Side-chain changes in a minibinder against 8-oxo-dGTP diphosphatase

A tyrosine on a strand of the target stood out at this site, with two helices of the starting binder resting against it. The target was 8-oxo-dGTP diphosphatase from Gammaproteobacteria, and the binder was an 88-residue minibinder. All structures and outcomes here were computed predictions, plausible but never checked by measurement.

Target sequence: MSILKEIHVAVGVVKRNDTFFICKRSKEQHQGGLWEFPGGKVEPGESVFEALSRELSEEIGIQVHSSTPFMVIQHRYSDKNVRLDVHLVEDFEGEPLGAEGQECTWVSNEKLDEYDFPKANEEILKKLLKC

Starting binder, the first baseline: SPEEEARHERELQEAIRELMAMLEVLQPGEEDEAIRRFIEAMERLKTARQRKRLSEWMARELRRRGYEKTAEEVDELGDILDQVFAHQ

Structure prediction before any mutation:
């Protein structure tokens, strides 16, 4: 069984009031870089919450107290299953910022479509815009 | 640094060479192998720029060879894997 039989990603939709916190993927990319919701790989032995707590502390400097399952996105590519567990994060301590030096911003629900996101995140945006 | 950029370029070109060699012998119905090799190559790259360049090249090459569905999967994977590997 290959080491990447299962690719498991936790994605944090950090929400405050009617706004969402988004970050630019890489500071090496110019203004045309893609935006994303923070998160990362769920490591062996971690729950989704544990992965989100670790990744959001590292990436945006917050302490997550709880998260709510929002959606699961699954894709199968060859013998690899890619699973994105997307959680809504509303219960946290600290002010989000780009702790790794990345550009970040709060964006209202109505303005989400003004930002370029990866194709893989389109299902997340579609669900947020329905809410 | 220039040395670091040169190393990253060599890594990218090596990945392209390996994938190109595989694509030259790929048969219809073996698209899963192409995807597996692509994922393994992406795993070895160090930077978002390398990964973006590899996925764009791979999708373009697959389309040129008539593997449109597989190219679409590479595009989707490229976006997902960028997030996965950025923090490893």
């Amino acid at each position: 069984m290959s080491i990447l039989k299962e690719i498991h990603v936790a994605v944090g939709v950090v929400k405050r009031n009617d706004t969402f916190f988004i970050c630019k993927r890489s500071k090496e990319q110019h203004q045309g870089g893609l935006w994303e919701f923070p998160g990362g790989k769920v490591e062996p032995g971690e729950s989704v919450f544990e992965a989100l707590s670790r990744e959001l502390s590292e990436e945006i400097g917050i302490q997550v107290h709880s998260s709510t399952p929002f959606m699961v996105i699954q894709h199968r590519y060859s013998d690899k299953n890619v699973r994105l567990d997307v959680h809504l994060v509303e219960d946290f301590e600290g002010e989000p910022l780009g702790a790794e030096g990345q550009e970040c911003t709060w964006v209202s629900n109505e303005k989400l479509d003004e930002y370029d996101f990866p194709k893989a995140n389109e299902e997340i945006l579609k669900k947020l815009l329905k809410c | 640094s220039p040395e670091e950029e040169a190393r990253h370029e060599r890594e990218l070109q090596e990945a392209i060479r390996e994938l190109m060699a595989m694509l030259e012998v790929l048969q219809p119905g073996e698209e899963d192998e192409a995807i597996r090799r692509f994922i393994e190559a992406m795993e070895r790259l160090k930077t978002a720029r390398q990964r973006k360049r590899l996925s764009e090249w791979m999708a373009r090459e697959l389309r040129r060879r008539g593997y449109e569905k597989t190219a679409e999967e590479v595009d989707e994977l490229g976006d997902i894997l960028d997030q996965v590997f950025a923090h490893q």

That tyrosine, target Tyr77, met Ile35 from the binder's second helix and Glu73, Glu76 and Leu77 from its fourth. Further along the fourth helix, Asp82 formed a salt bridge with target Arg25.

In trial 1, with glycine in place of Gln88, the binder was expected to bind about as tightly as the baseline. This terminal glutamine had only grazed target Lys41, and glycine made no lasting contact, so there was apparently little to lose. The change was not kept.

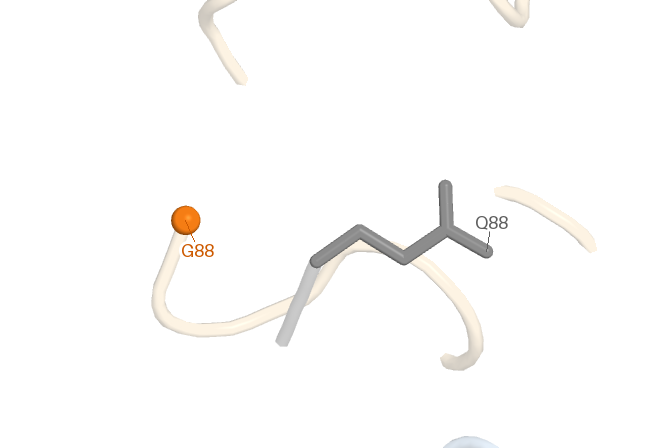
Glycine (orange) in place of Gln88 (gray), with the old binder laid onto the new pose and no target residue (blue in other close-ups) near enough to draw. Here and below, any dashes link polar atoms that lie close in one sampled model; the text goes by what most predictions agree on, which may be fewer bonds.

Trial 2 put histidine in place of Asp32 and leucine in place of Glu73, and the model suggested much poorer binding. Asp32 had touched target Ser78 and hydrogen-bonded to it through its own backbone, while Glu73 had lain against target Tyr77. The variant could not be placed reliably, and neither change could be blamed alone. Both were dropped.

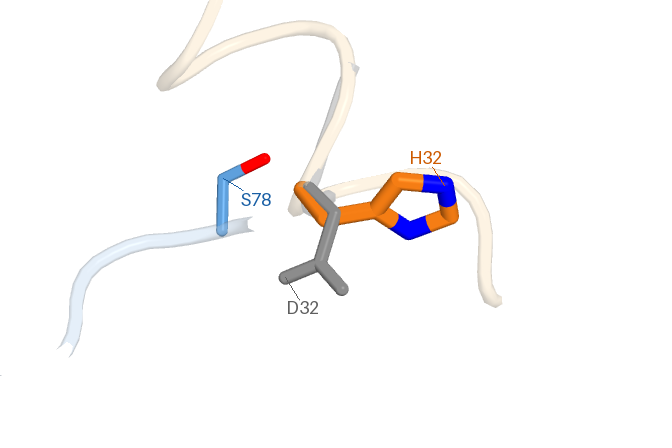
Histidine in place of Asp32, laid onto the earlier pose beside target Ser78.

In trial 3, predicted affinity with arginine in place of Leu81 and leucine in place of Asp82 stood far below the baseline's. These fourth-helix residues had respectively brushed target Ile7 and paired with target Arg25. No dependable pose emerged, though adding a positive charge while removing the target arginine's acidic partner may have been costly. The baseline stayed.

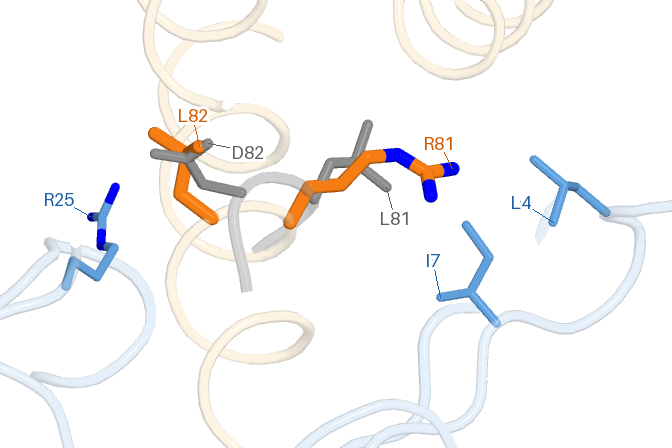
Arginine in place of Leu81 and leucine in place of Asp82, laid onto the earlier pose near target Leu4, Ile7 and Arg25.

My reading of the trial 4 prediction was that phenylalanine in place of Trp57 left binding essentially unchanged. Neither ring engaged the target consistently from this third-helix position. Contacts appeared elsewhere, including binder Ala48 against target Gln29, without evident benefit, and tryptophan was retained.

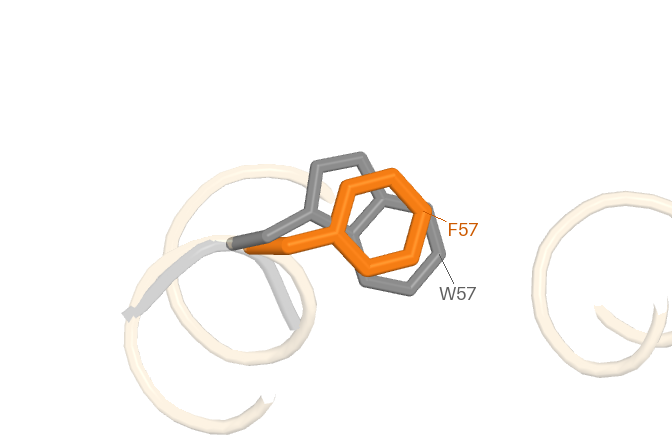
Phenylalanine in place of Trp57, with the old binder laid onto the new pose and no target residue close enough to show.

Carrying lysine in place of Asp79 in trial 5, the binder was impaired in predicted binding. The fourth-helix aspartate had rested on target Pro118 and hydrogen-bonded to the backbone of target Lys119. The variant had no trustworthy pose, so repulsion from target Arg25 and Lys119 remained only a possible cause. Lysine was set aside.

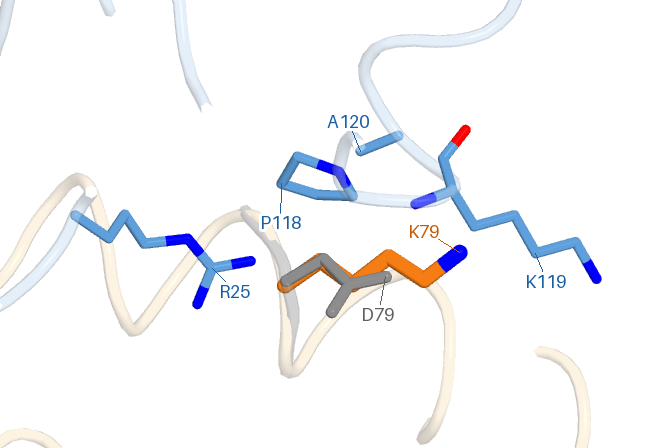
Lysine in place of Asp79, laid onto the earlier pose among target Arg25, Pro118, Lys119 and Ala120.

In trial 6, valine in place of Asp79 strongly favored binding in the model. Valine gave up the hydrogen bond to target Lys119 but nestled against target Arg25, Gln31 and Pro118, while binder Asp75 gained a hydrogen bond to target His30. A compact nonpolar group probably suited the proline ring and neighboring side-chain carbons better than either charged residue had. This variant became the baseline.

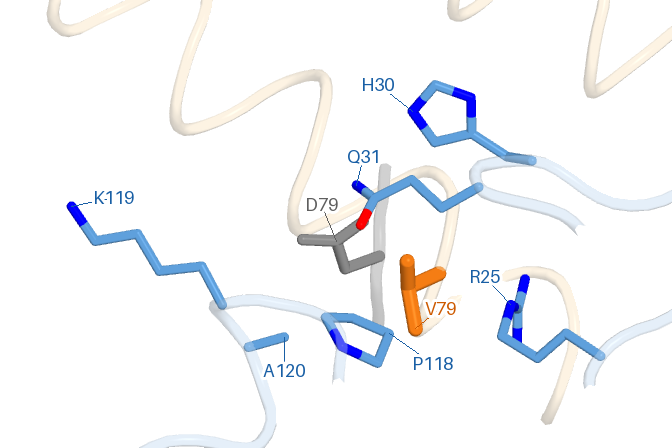
Valine in place of Asp79, with target Arg25, His30, Gln31, Pro118, Lys119 and Ala120.

With serine in place of Arg36 in trial 7, the binder was expected to bind much more tightly. The second-helix arginine had only skimmed target Ser78 and Asp79, whereas serine hydrogen-bonded to target Asp79 and Lys80. Binder Asp32 shifted from target Ser78 to Tyr77, and binder Glu33 took up a hydrogen bond to that serine. The small hydroxyl side chain seemed to let the helix sit better against this target loop. Ser36 joined Val79 in the baseline.

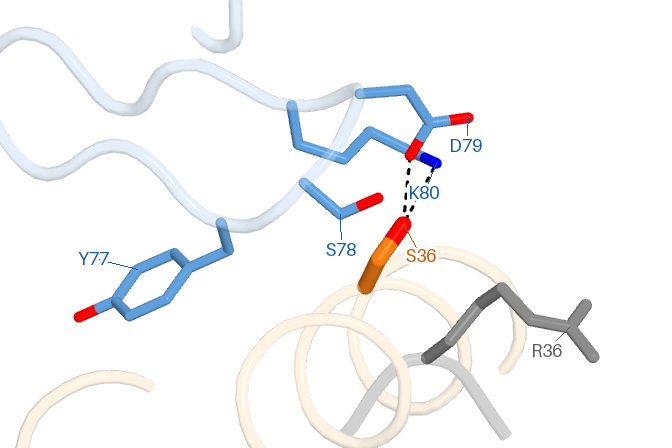
Serine in place of Arg36, with target Tyr77, Ser78, Asp79 and Lys80.

For trial 8, modelling histidine in place of Ser36 and glutamine in place of Glu40 suggested much poorer binding. Histidine bonded to target Asp79 but no longer to Lys80. Glutamine removed a like-charge approach to that aspartate, but also Glu40's salt bridge with the lysine. Loosening the hold on target Lys80 was a likely cause, though the two changes were not separated. Neither was kept.

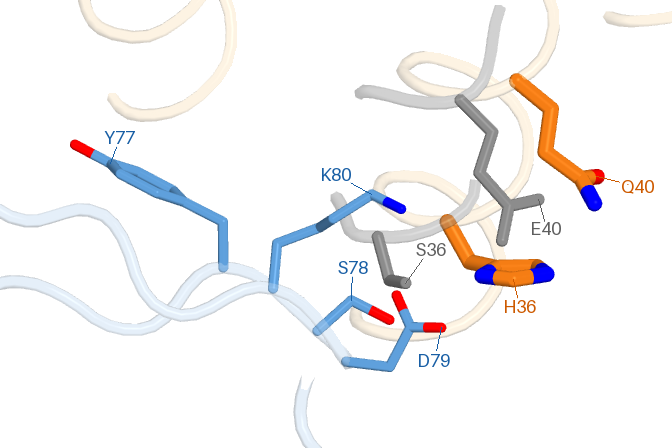
Histidine in place of Ser36 and glutamine in place of Glu40, with target Tyr77, Ser78, Asp79 and Lys80.

Computed affinity in trial 9, with histidine in place of Glu56 and tryptophan in place of Leu77, fell far below the baseline's. Third-helix position 56 stayed at the fringe of target His30. Tryptophan kept leucine's contacts with target Tyr77 and Val82, added a hydrogen bond to the tyrosine and reached target Leu84, while binder Ile39 left target Ile7. These contacts did not explain so large a drop. The pair was discarded.

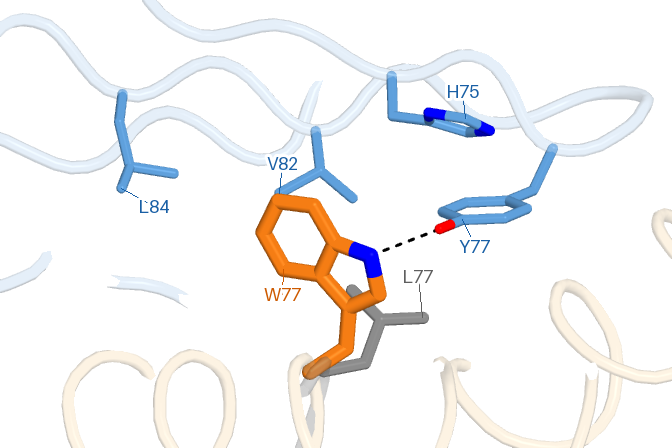
Tryptophan in place of Leu77, with target His75, Tyr77, Val82 and Leu84.

From the trial 10 model, I judged that leucine in place of Asp32 left binding about the same. Either side chain leaned on target Tyr77, suggesting that this second-helix contact did not depend on charge. Aspartate stayed.

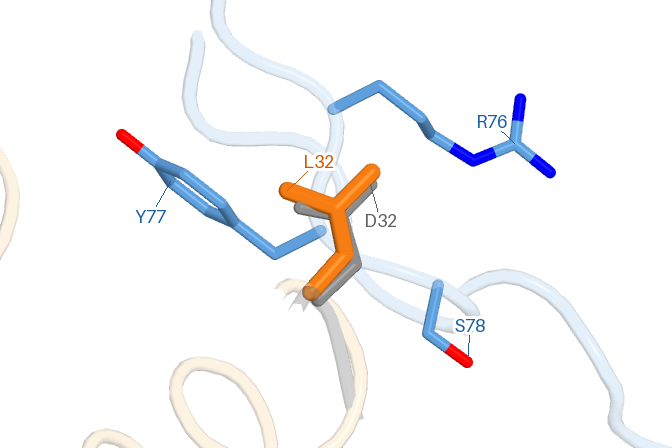
Leucine in place of Asp32, with target Arg76, Tyr77 and Ser78.

Carrying leucine in place of Asp82, the trial 11 binder was predicted to bind less well than the baseline. Leucine still touched target Gln29, but lost the salt bridge to target Arg25 and a hydrogen bond to the backbone of target His30. Made alone this time, the change pointed to a useful role for the carboxylate, which was retained.

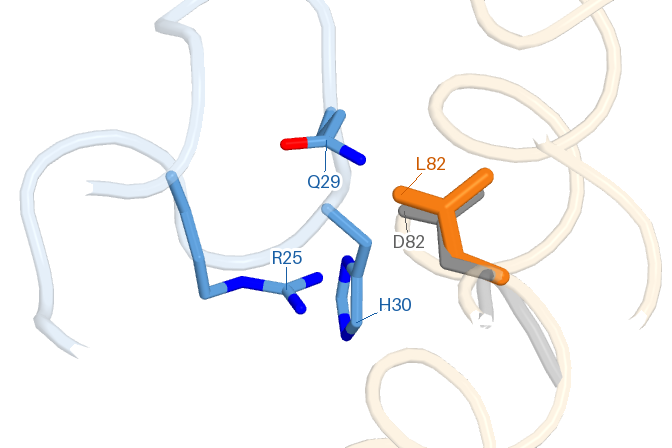
Leucine in place of Asp82, with target Arg25, Gln29 and His30.

In trial 12, phenylalanine in place of Ile39 together with histidine in place of Arg49 disfavored modelled binding. Phenylalanine met target Ile7 and Lys80 as isoleucine had, and histidine, on the third helix, turned a marginal contact with target Glu28 into hydrogen bonds. However, binder Glu33 and Ser36 lost their bonds to target Ser78 and Lys80, respectively. The larger ring may have displaced the second helix, but its effect was not isolated. Both changes were dropped.

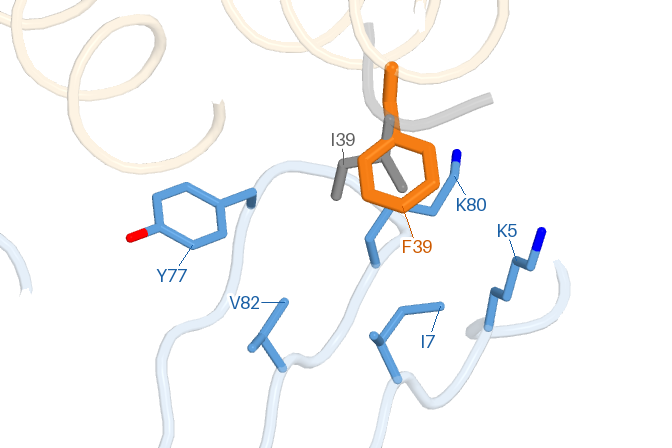
Phenylalanine in place of Ile39, with target Lys5, Ile7, Tyr77, Lys80 and Val82.

With threonine in place of Ser55 and alanine in place of Val84 in trial 13, the binder was expected to bind more tightly. Threonine, on the third helix, lay against target His30 as serine had. Alanine, on the fourth, largely withdrew from target Ile7, Val9 and Lys41, while neighboring binder Gln83 gained contact with that valine. Less bulk at one position or an extra methyl at the other may have improved the fit, and the credit could not be divided. Both entered the baseline.

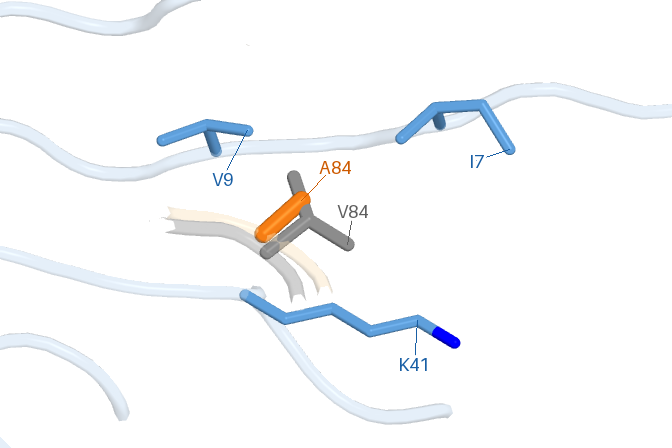
Alanine in place of Val84, with target Ile7, Val9 and Lys41.

In trial 14, modelling alanine in place of Leu77 suggested roughly unchanged binding. Leucine's contacts with target Tyr77 and Val82 disappeared, as did binder Glu73's hold on the tyrosine. Binder Ile39 gained contact with that ring and perhaps compensated, but the contacts did not fully account for the tolerance. Leucine remained.

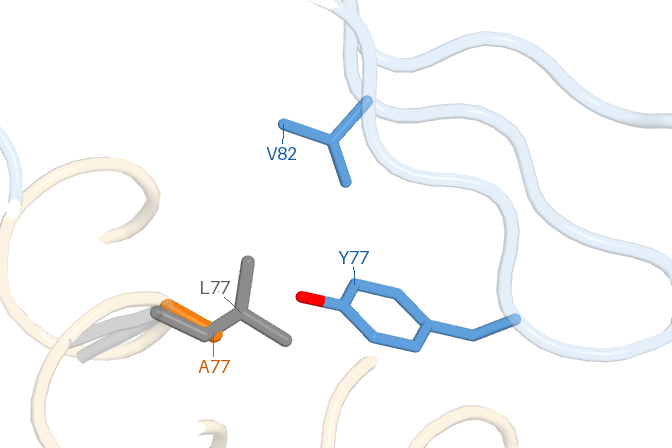
Alanine in place of Leu77, with target Tyr77 and Val82.

Predicted affinity in trial 15, with isoleucine in place of Thr55 and glutamine in place of Gly78, stood below the baseline's. Isoleucine stayed against target His30. Glutamine, on the fourth helix, pressed on that histidine, which glycine had scarcely reached, and hydrogen-bonded to target Arg25. Yet binder Ala48 and Arg49 lost their contacts with target Gln29 and Glu28, so added bulk may have unsettled the fit along this loop. Neither change was carried forward.

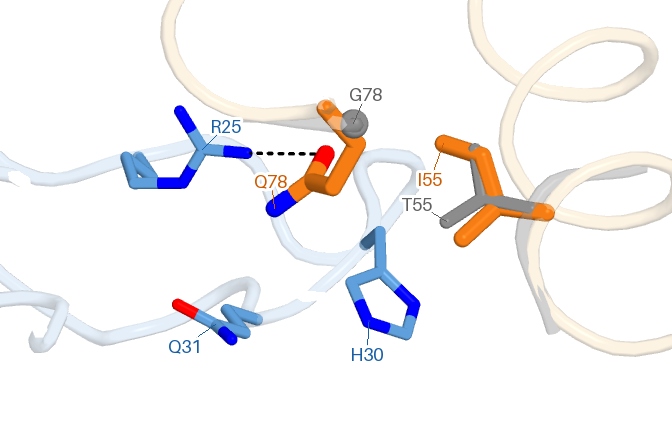
Isoleucine in place of Thr55 and glutamine in place of Gly78, with target Arg25, His30 and Gln31.

I took the trial 16 prediction to mean that tyrosine in place of Leu81 weakened binding. Tyrosine settled on target Ile7, which leucine had only brushed, but binder Ile39 lost that same partner and binder Glu43 lost a salt bridge to target Lys5. The ring may have gained its contact at the second helix's expense. The baseline was kept.

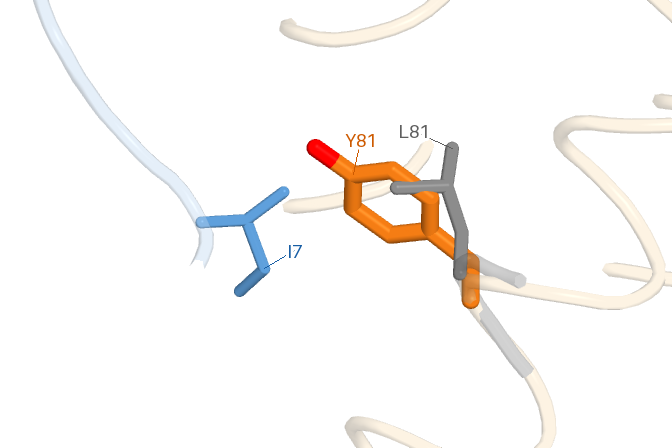
Tyrosine in place of Leu81, beside target Ile7.

The best design overall carried Ser36, Thr55, Val79 and Ala84, and was predicted to bind far better than the start.

Final binder: SPEEEARHERELQEAIRELMAMLEVLQPGEEDEAISRFIEAMERLKTARQRKRLTEWMARELRRRGYEKTAEEVDELGVILDQAFAHQ

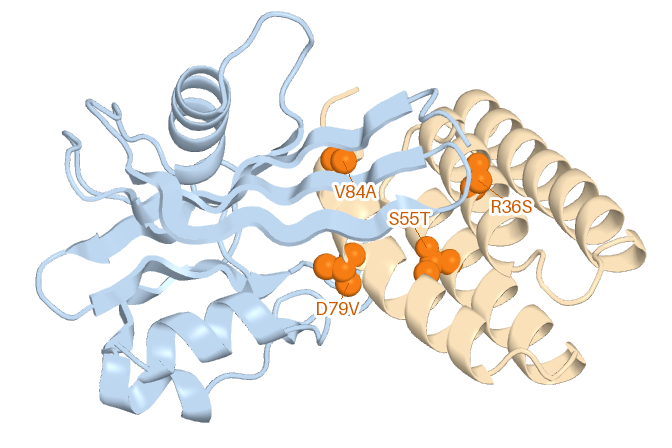
The final complex, with the target pale blue, the binder pale orange and side chains differing from the start as orange spheres.

Taken together, the predictions favored compact side chains matched to their surroundings. The clearest preferences were a small nonpolar residue at binder position 79, against target Pro118 and Gln31, and a small hydrogen-bonding residue at binder position 36, beside target Asp79 and Lys80. They also favored an acid at binder position 82 for target Arg25 and, less certainly, at position 40 for target Lys80. Binder Thr55 and Ala84 were favored as a pair. Binder Ile35, Ile39 and Ile80 supplied nonpolar contact with the target's strands at Tyr77, Ile7 and Leu84, while binder positions 32, 57, 77 and 88 tolerated the single changes tried.

The predictions argued against lysine at binder position 79, leucine at 82 and tyrosine at 81. Larger side chains at binder positions 39, 77 and 78, and histidine at 36, also fared poorly, though only paired changes tested them. A new contact was no assurance of better predicted binding, particularly when contacts elsewhere were lost with it.